Mutating a nanobody against bacterial 50S ribosomal protein L20

The target, 50S ribosomal protein L20: MRVLAYTALPSQAVIKAGQYAYRDRRQKKRQFRQLWIARINAAARQNGISYSKFINGLKKASVEIDRKILADIAVFDKIAFTALVEKAKAALA

The starting nanobody, numbered sequentially along the chain: EVQLVESGGGVVQPGGSLRLSCAASGFDIGRHFLYWYRQAAGIERELIASIISPDIMSYVDSVKGRFTISRDNSENTMYLQMNSLRAEDTGLYYCAARNRNLLLSEARLRYWGQGTLVTVSS

Structure prediction before any mutation:
């Protein structure tokens, strides 16, 4: 009895397409985070501090605001961003 | 039902003081970023003070040192203490809140009060 030669099953192609969509979404999340970090770094530099020192300073001051929201503040609430920078600088001193 | 209600406005002489209140209902101000805006006649609303976290307050230069923003989470109320008032502080004062986990680009989710009038005149 010869093995029936049904070539690639549609489910195998669907499984591979699903794996690619999953990887693509993960790559987009990393790209958005890098964009947020770039925005925060640009705003921090305008206030005389590097991104790394800004984040470390906020951590020392127990300020818990995620990068997505920090990037939003950097763009839309510059007065509050300046206050965050001063908080971070004070904690590093 | 979500509401912000400002109160405490009135007429005051230059150099005087007022304390504005912003009472919130239908949401927890402790989970929100909080703001005071003011609007003089013929001018767009301007942000004057904000609370991003319990101990991070910010102010525009024109009110810094004279105004103090604060909140009382147990009363679900935000305050603006205004000292050394000047004629240019005259305007309609609004409070606003936004959820700390949402972007400002989602402004339709930001809550506003109806405003309280402050008049500084001789």
């Amino acid at each position: 009895m010869r093995v029936l030669a049904y070539t690639a099953l549609p489910s195998q192609a669907v499984i591979k397409a699903g794996q690619y969509a999953y990887r693509d979404r993960r790559q987009k999340k990393r790209q958005f985070r890098q964009l947020w970090i770039a925005r925060i770094n640009a705003a921090a530099r305008q206030n005389g501090i590097s991104y790394s020192k800004f984040i470390n300073g906020l951590k020392k001051a127990s300020v818990e605001i995620d990068r997505k929201i920090l990037a939003d503040i950097a763009v839309f609430d510059k007065i509050a961003f300046t206050a965050l920078v001063e908080k971070a600088k004070a904690a590093l001193a | 039902e979500v509401q912000l209600v400002e109160s405490g406005g009135g007429v005051v002489q230059p150099g005087g003081s007022l304390r504005l209140s912003c009472a919130a209902s239908g949401f927890d101000i402790g989970r929100h970023f909080l703001y005071w805006y003011r609007q003089a006649a013929g001018i767009e609303r301007e942000l004057i003070a904000s609370i991003i976290s319990p101990d991070i307050m910010s102010y525009v230069d024109s009110v810094k040192g004279r105004f103090t923003i604060s909140r009382d989470n147990s009363e679900n109320t935000m305050y603006l203490q205004m000292n050394s008032l000047r004629a240019e502080d005259t305007g309609l004062y609004y409070c606003a809140a936004r959820n700390r986990n949402l972007l400002l680009s989602e402004a339709r989710l930001r809550y506003w009060g109806q405003g309280t009038l402050v008049t500084v005149s001789s």

All structures and binding outcomes here are computed predictions, not measurements.

The first design carries I56Y in CDR2 and L104Y in CDR3, and is predicted to bind more weakly than the starting nanobody. Originally, binder I56 rests against target V63 and L84, while binder L104 lies against target F76 and makes a backbone hydrogen bond to target D72. The variant cannot be placed reliably on the target. A bulky, partly polar tyrosine may fit poorly at one or both of these nonpolar contacts. The starting nanobody remains the working design.

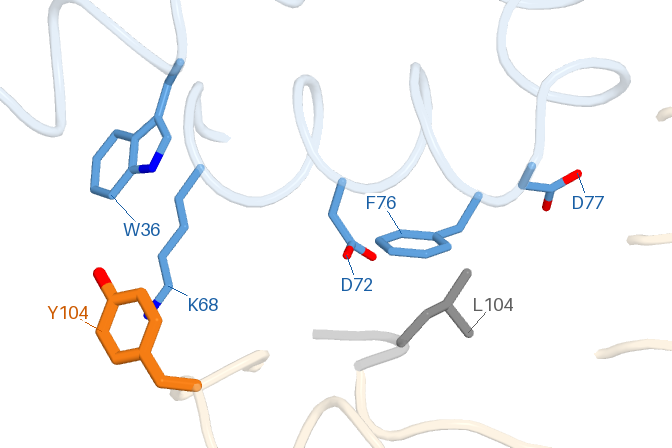
L104Y laid onto the earlier design's pose, with the old side chain gray, the new one orange, and target W36, K68, D72, F76 and D77 blue. Dashes in these pictures mark polar contacts in a single prediction; some don't hold up in repeat predictions, and the text doesn't count them.

With S58G in CDR2, the predicted affinity for the target rises. The serine sits against target I79, whereas the glycine only grazes I79, A80 and A83 on that target helix. The nanobody shifts, and binder S50 comes against target I79 as framework V60 leaves it. Removing the side chain probably lets this face of CDR2 settle more comfortably against the helix. S58G goes into the working design.

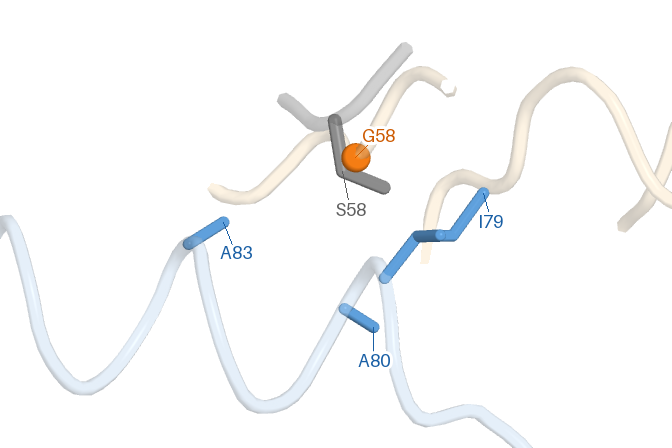
S58G with target I79, A80 and A83.

Bearing R100L in CDR3, the nanobody is expected to bind with about the same strength. The arginine only brushes target I69, and the leucine finds no lasting partner. The pose moves, with binder L104 trading target F76 for target W36 and K68. Those changes may offset each other, and the arginine has little contact to lose. The working design keeps R100.

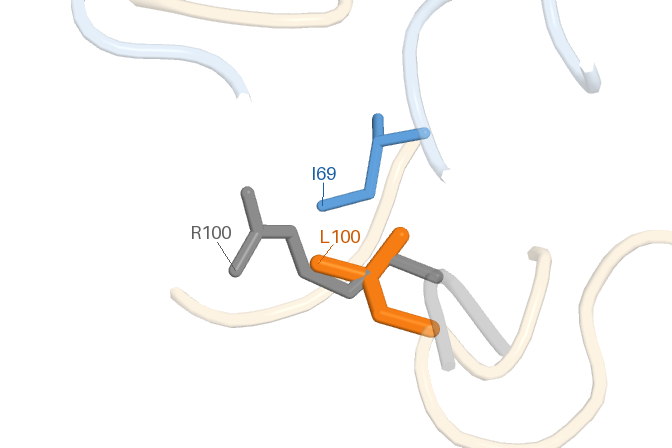
R100L with target I69.

The L104I variant's affinity is estimated to be close to that of the working design. Both side chains lie against target D72 and F76, and the isoleucine also shows a backbone hydrogen bond to D72, without evident benefit. This site seems to accept either branching pattern in an aliphatic residue of this size. L104 stays.

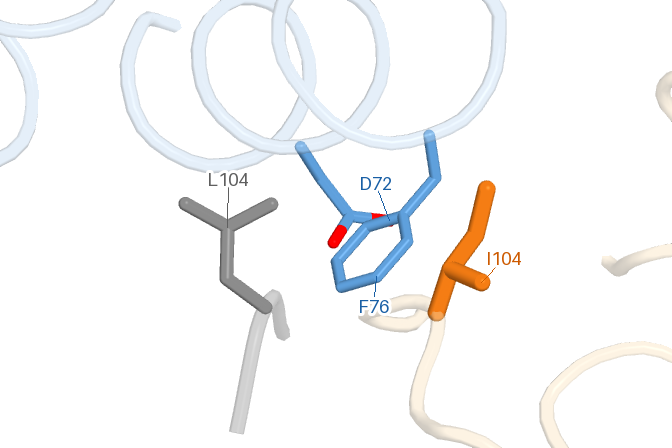
L104I with target D72 and F76, the old binder laid onto the new pose.

The predicted affinity conferred by M57T in CDR2 roughly equals that of the working design. Methionine and threonine each make only glancing contact with target A83, which suggests that this side chain contributes little. Elsewhere, binder F33 picks up target I65 and binder R100 forms a hydrogen bond to the backbone of target E64, but these additions bring no clear gain. The mutation is not kept.

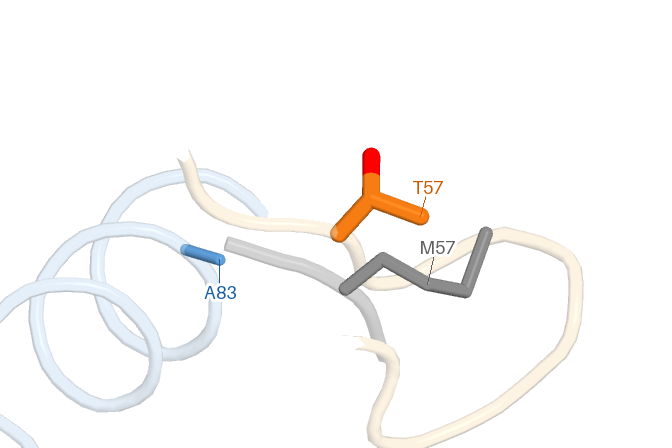
M57T with target A83.

For R98F in CDR3, the model expects binding to fall. Binder R98 forms a salt bridge with target D72, and the phenylalanine makes no consistent contact with the target. The likely cost is the loss of a positive charge near the carboxylate, for which a neutral ring is a poor substitute. The working design is unchanged.

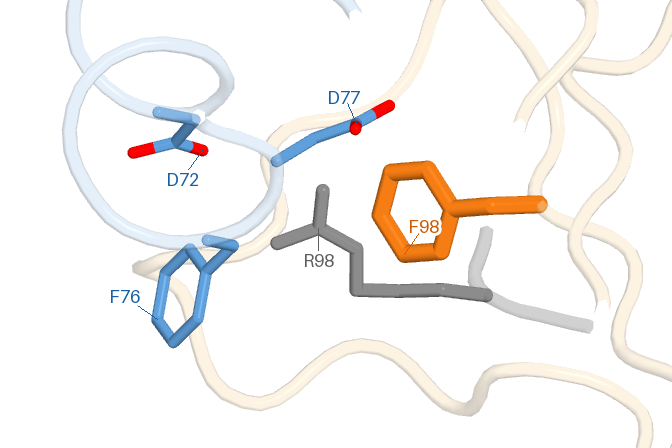
R98F with target D72, F76 and D77.

The A107S variant is predicted to bind on a par with the working design. Neither alanine nor serine at this CDR3 position holds a contact with the target, so the added hydroxyl apparently has nothing to engage. A107 stays.

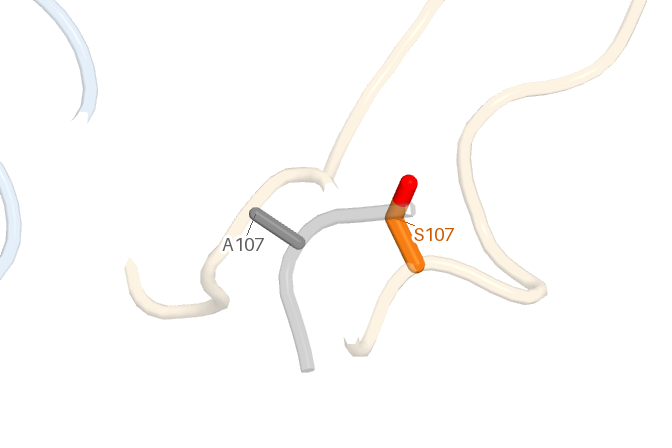
A107S, the old binder laid onto the new pose, with no target residue close enough to draw.

With I52K in CDR2 and R98K in CDR3, the predicted affinity falls sharply. In the working design, binder I52 nestles against target A80 and L84, and binder R98 pairs with target D72. The variant has no dependable pose. R98K preserves the charge, whereas I52K puts a charge onto a hydrophobic surface, where shedding its water would be costly. That makes I52K the likelier cause, though this design does not separate them. The pair is discarded.

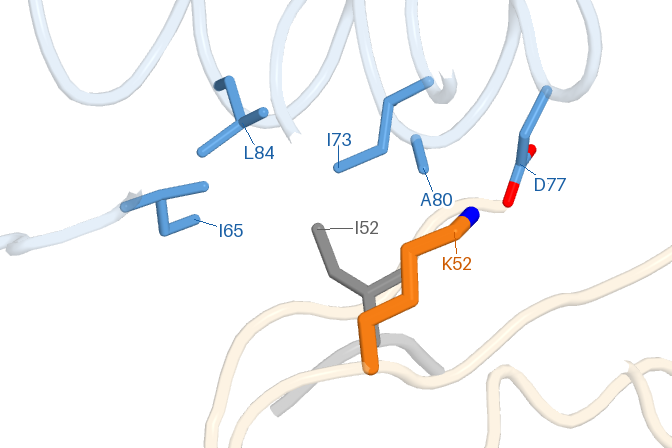
I52K laid onto the earlier design's pose, with target I65, I73, D77, A80 and L84.

Bearing A107Y, the nanobody is predicted to bind with essentially unchanged strength. Even this much larger side chain finds no stable contact with the target. Together with the serine result, this suggests that binder position 107 lies outside the interface. The alanine is again retained.

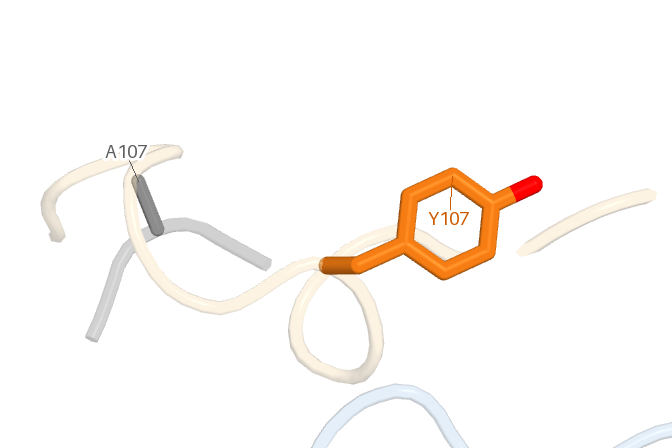
A107Y, the old binder laid onto the new pose, with no target residue near enough to show.

The affinity of the design with S50E and D55W, both in CDR2, is estimated to be far lower than that of the working design. Binder S50 hydrogen-bonds to target D77 and sits against target I79, while binder D55 forms a salt bridge with target K87. With no reliable structure for the variant, the explanation rests on chemistry: glutamate would put a negative charge near target D77, and tryptophan would remove the counter-charge for target K87. Either could be damaging, and neither is kept.

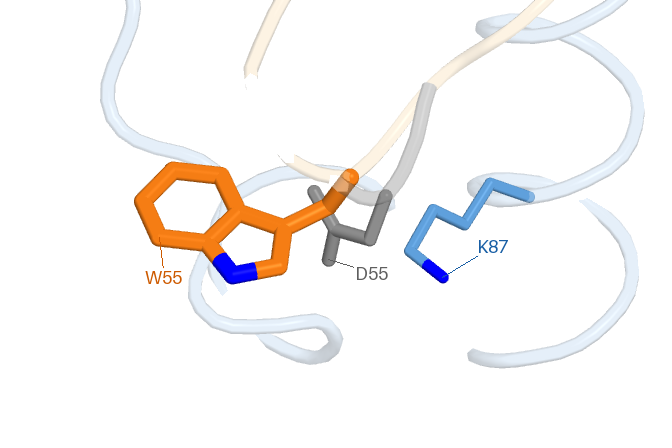
D55W laid onto the earlier design's pose, with target K87.

The computed affinity conferred by I52F and Y59R in CDR2 trails that of the working design by a wide margin. Binder I52 contacts target A80 and L84, whereas binder Y59 only skims target I79. Where the new residues would sit is uncertain. Phenylalanine is hydrophobic, but its rigid ring may be too large for the space, and the arginine could cause trouble of its own. Both are dropped.

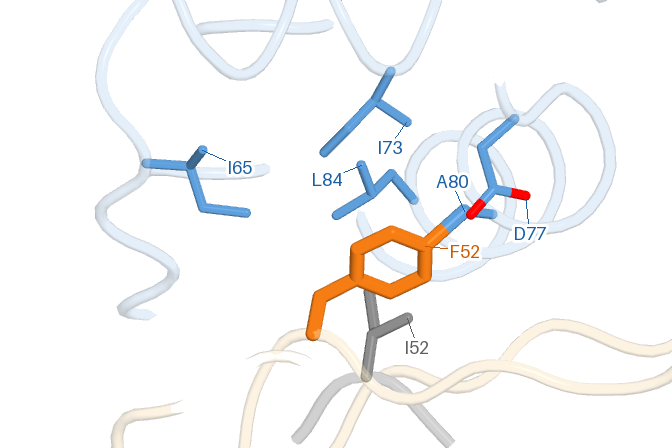
I52F with target I65, I73, D77, A80 and L84.

For S50K with I52V, the model expects binding to fall steeply. Again there is no trustworthy pose. Lysine might seem a good partner for target D77, but it is much longer than the serine that fits beside D77 and I79 of the target. Valine, one carbon smaller than isoleucine, may also cover target A80 and L84 less well. The two effects cannot be told apart, and the working design stands.

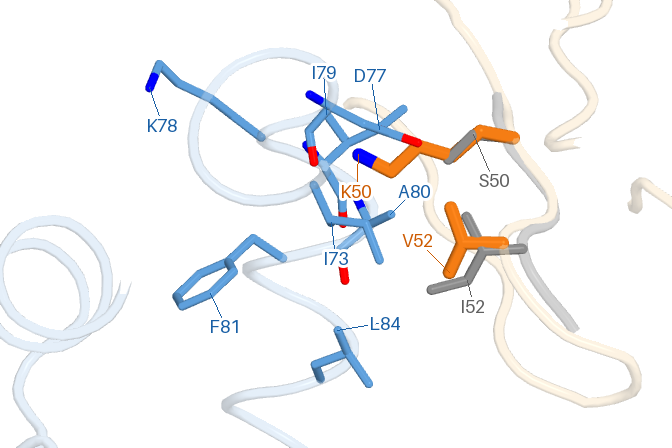
S50K and I52V laid onto the earlier design's pose, with target I73, D77, K78, I79, A80, F81 and L84.

The design with I52L and L104M is predicted to bind more strongly than the working design. Binder L52 keeps the contacts with target A80 and L84. Binder M104 still lies against target F76, and meets target D72 through a backbone hydrogen bond where the leucine rested against it. Elsewhere, binder F33 gains target I65, binder V60 returns to target I79, and binder R100 hydrogen-bonds to the backbone of target E64. The F33 and R100 contacts also appear with M57T, to no advantage, so they are unlikely to be the whole explanation. Reshaping the side chains at 52 and 104 while keeping them hydrophobic plausibly improves the fit, but neither mutation can be credited alone. Both join S58G in the working design.

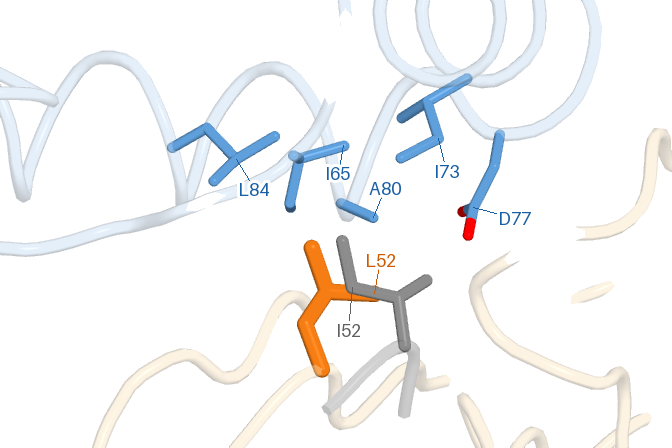
I52L with target I65, I73, D77, A80 and L84.

With G58L, the predicted affinity drops a long way. The glycine lightly touches target I79 and A83, and the leucine variant cannot be positioned with confidence. Although this stretch of target helix is nonpolar, there is probably no room for a leucine. The order of glycine, then serine, then leucine fits a site where close approach matters more than added hydrophobic surface. G58 stays.

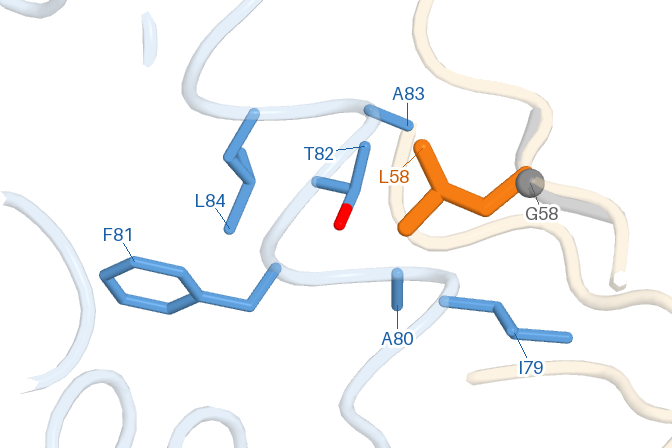
G58L laid onto the earlier design's pose, with target I79, A80, F81, T82, A83 and L84.

Bearing I56W and R100K, the nanobody is expected to bind far less strongly. Binder I56 is tucked among target V63, A83, L84 and K87, and binder R100 reaches the backbone of target E64. The variant gives no reliable contacts to compare. Lysine might lose that hydrogen bond, but the earlier tolerance of R100L points more toward crowding by the tryptophan, as does the setback in the design containing I56Y. Neither mutation is carried forward.

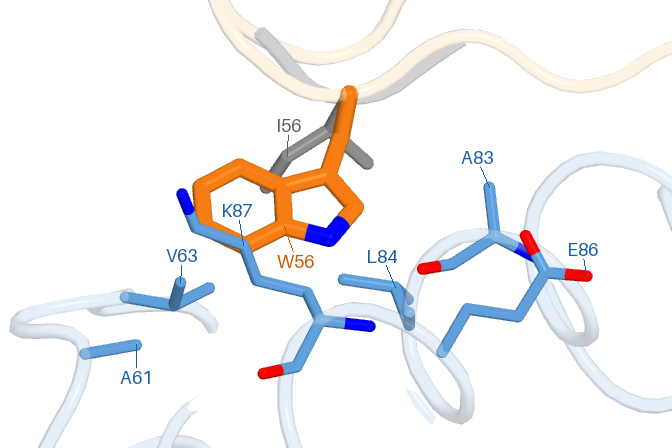
I56W laid onto the earlier design's pose, with target A61, V63, A83, L84, E86 and K87.

The affinity of the design with R98K and L102V, both in CDR3, is estimated to be higher than that of the working design. The salt bridge from binder R98 to target D72 gives way to a marginal contact from the lysine. Binder L102 grazes target I69, and the valine grazes both I69 and D72. Binder F33 loses target I65, and framework L47 loses target D77. These contacts do not explain the gain, and neither mutation is tested alone. Lysine does keep a positive charge near target D72, unlike phenylalanine, and its acceptance here adds to the suspicion that I52K caused the earlier steep loss. Both mutations are kept.

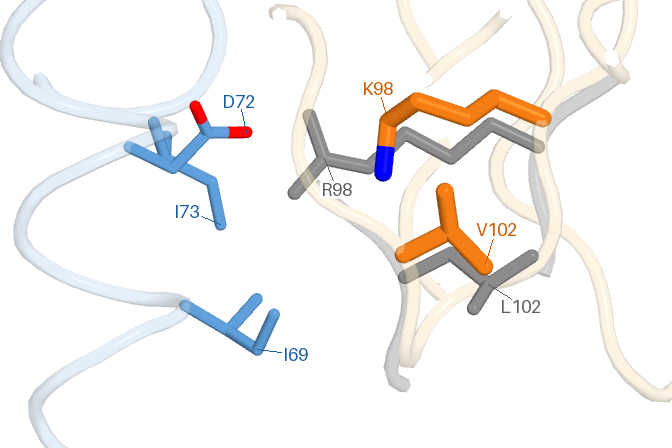
R98K and L102V with target I69, D72 and I73.

The best design overall carries I52L, S58G, R98K, L102V and L104M. It is predicted to bind far better than the starting nanobody, and its interface is modelled with confidence.

Its sequence: EVQLVESGGGVVQPGGSLRLSCAASGFDIGRHFLYWYRQAAGIERELIASILSPDIMGYVDSVKGRFTISRDNSENTMYLQMNSLRAEDTGLYYCAAKNRNVLMSEARLRYWGQGTLVTVSS

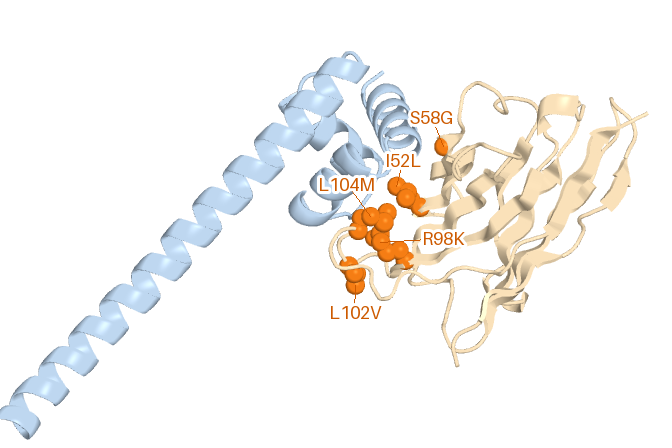
The whole final complex, with the target pale blue, the binder pale orange, and the side chains that differ from the start as orange spheres.

Against this target, the predictions favor a closely fitted hydrophobic surface with a few matched polar groups. In CDR2, that means medium-sized aliphatic side chains: leucine at 52 against target A80 and L84, and isoleucine at 56 against target V63, A83 and L84. Beside them, they favor glycine at 58, a small hydrogen-bonding serine at 50 for target D77 and I79, and aspartate at 55 for target K87. Binder M104 supplies a flexible nonpolar contact with target F76 and a backbone hydrogen bond to target D72, and a positive residue at binder position 98 appears useful even without a firm salt bridge. The remaining contacts come from binder residues that are never varied: F33 on target I69 and I73, L47 on target I79, and L103 on target K68 and D72.

The changes tried alone at binder positions 57, 100 and 107 make little predicted difference. The clearest things to avoid are a bulky side chain at 58 and an aromatic ring in place of the charge at 98. The predictions also disfavor long charged residues at 50, a charge at 52, aromatic rings at 52 or 56, and loss of the acid at 55, although that evidence comes only from paired mutations.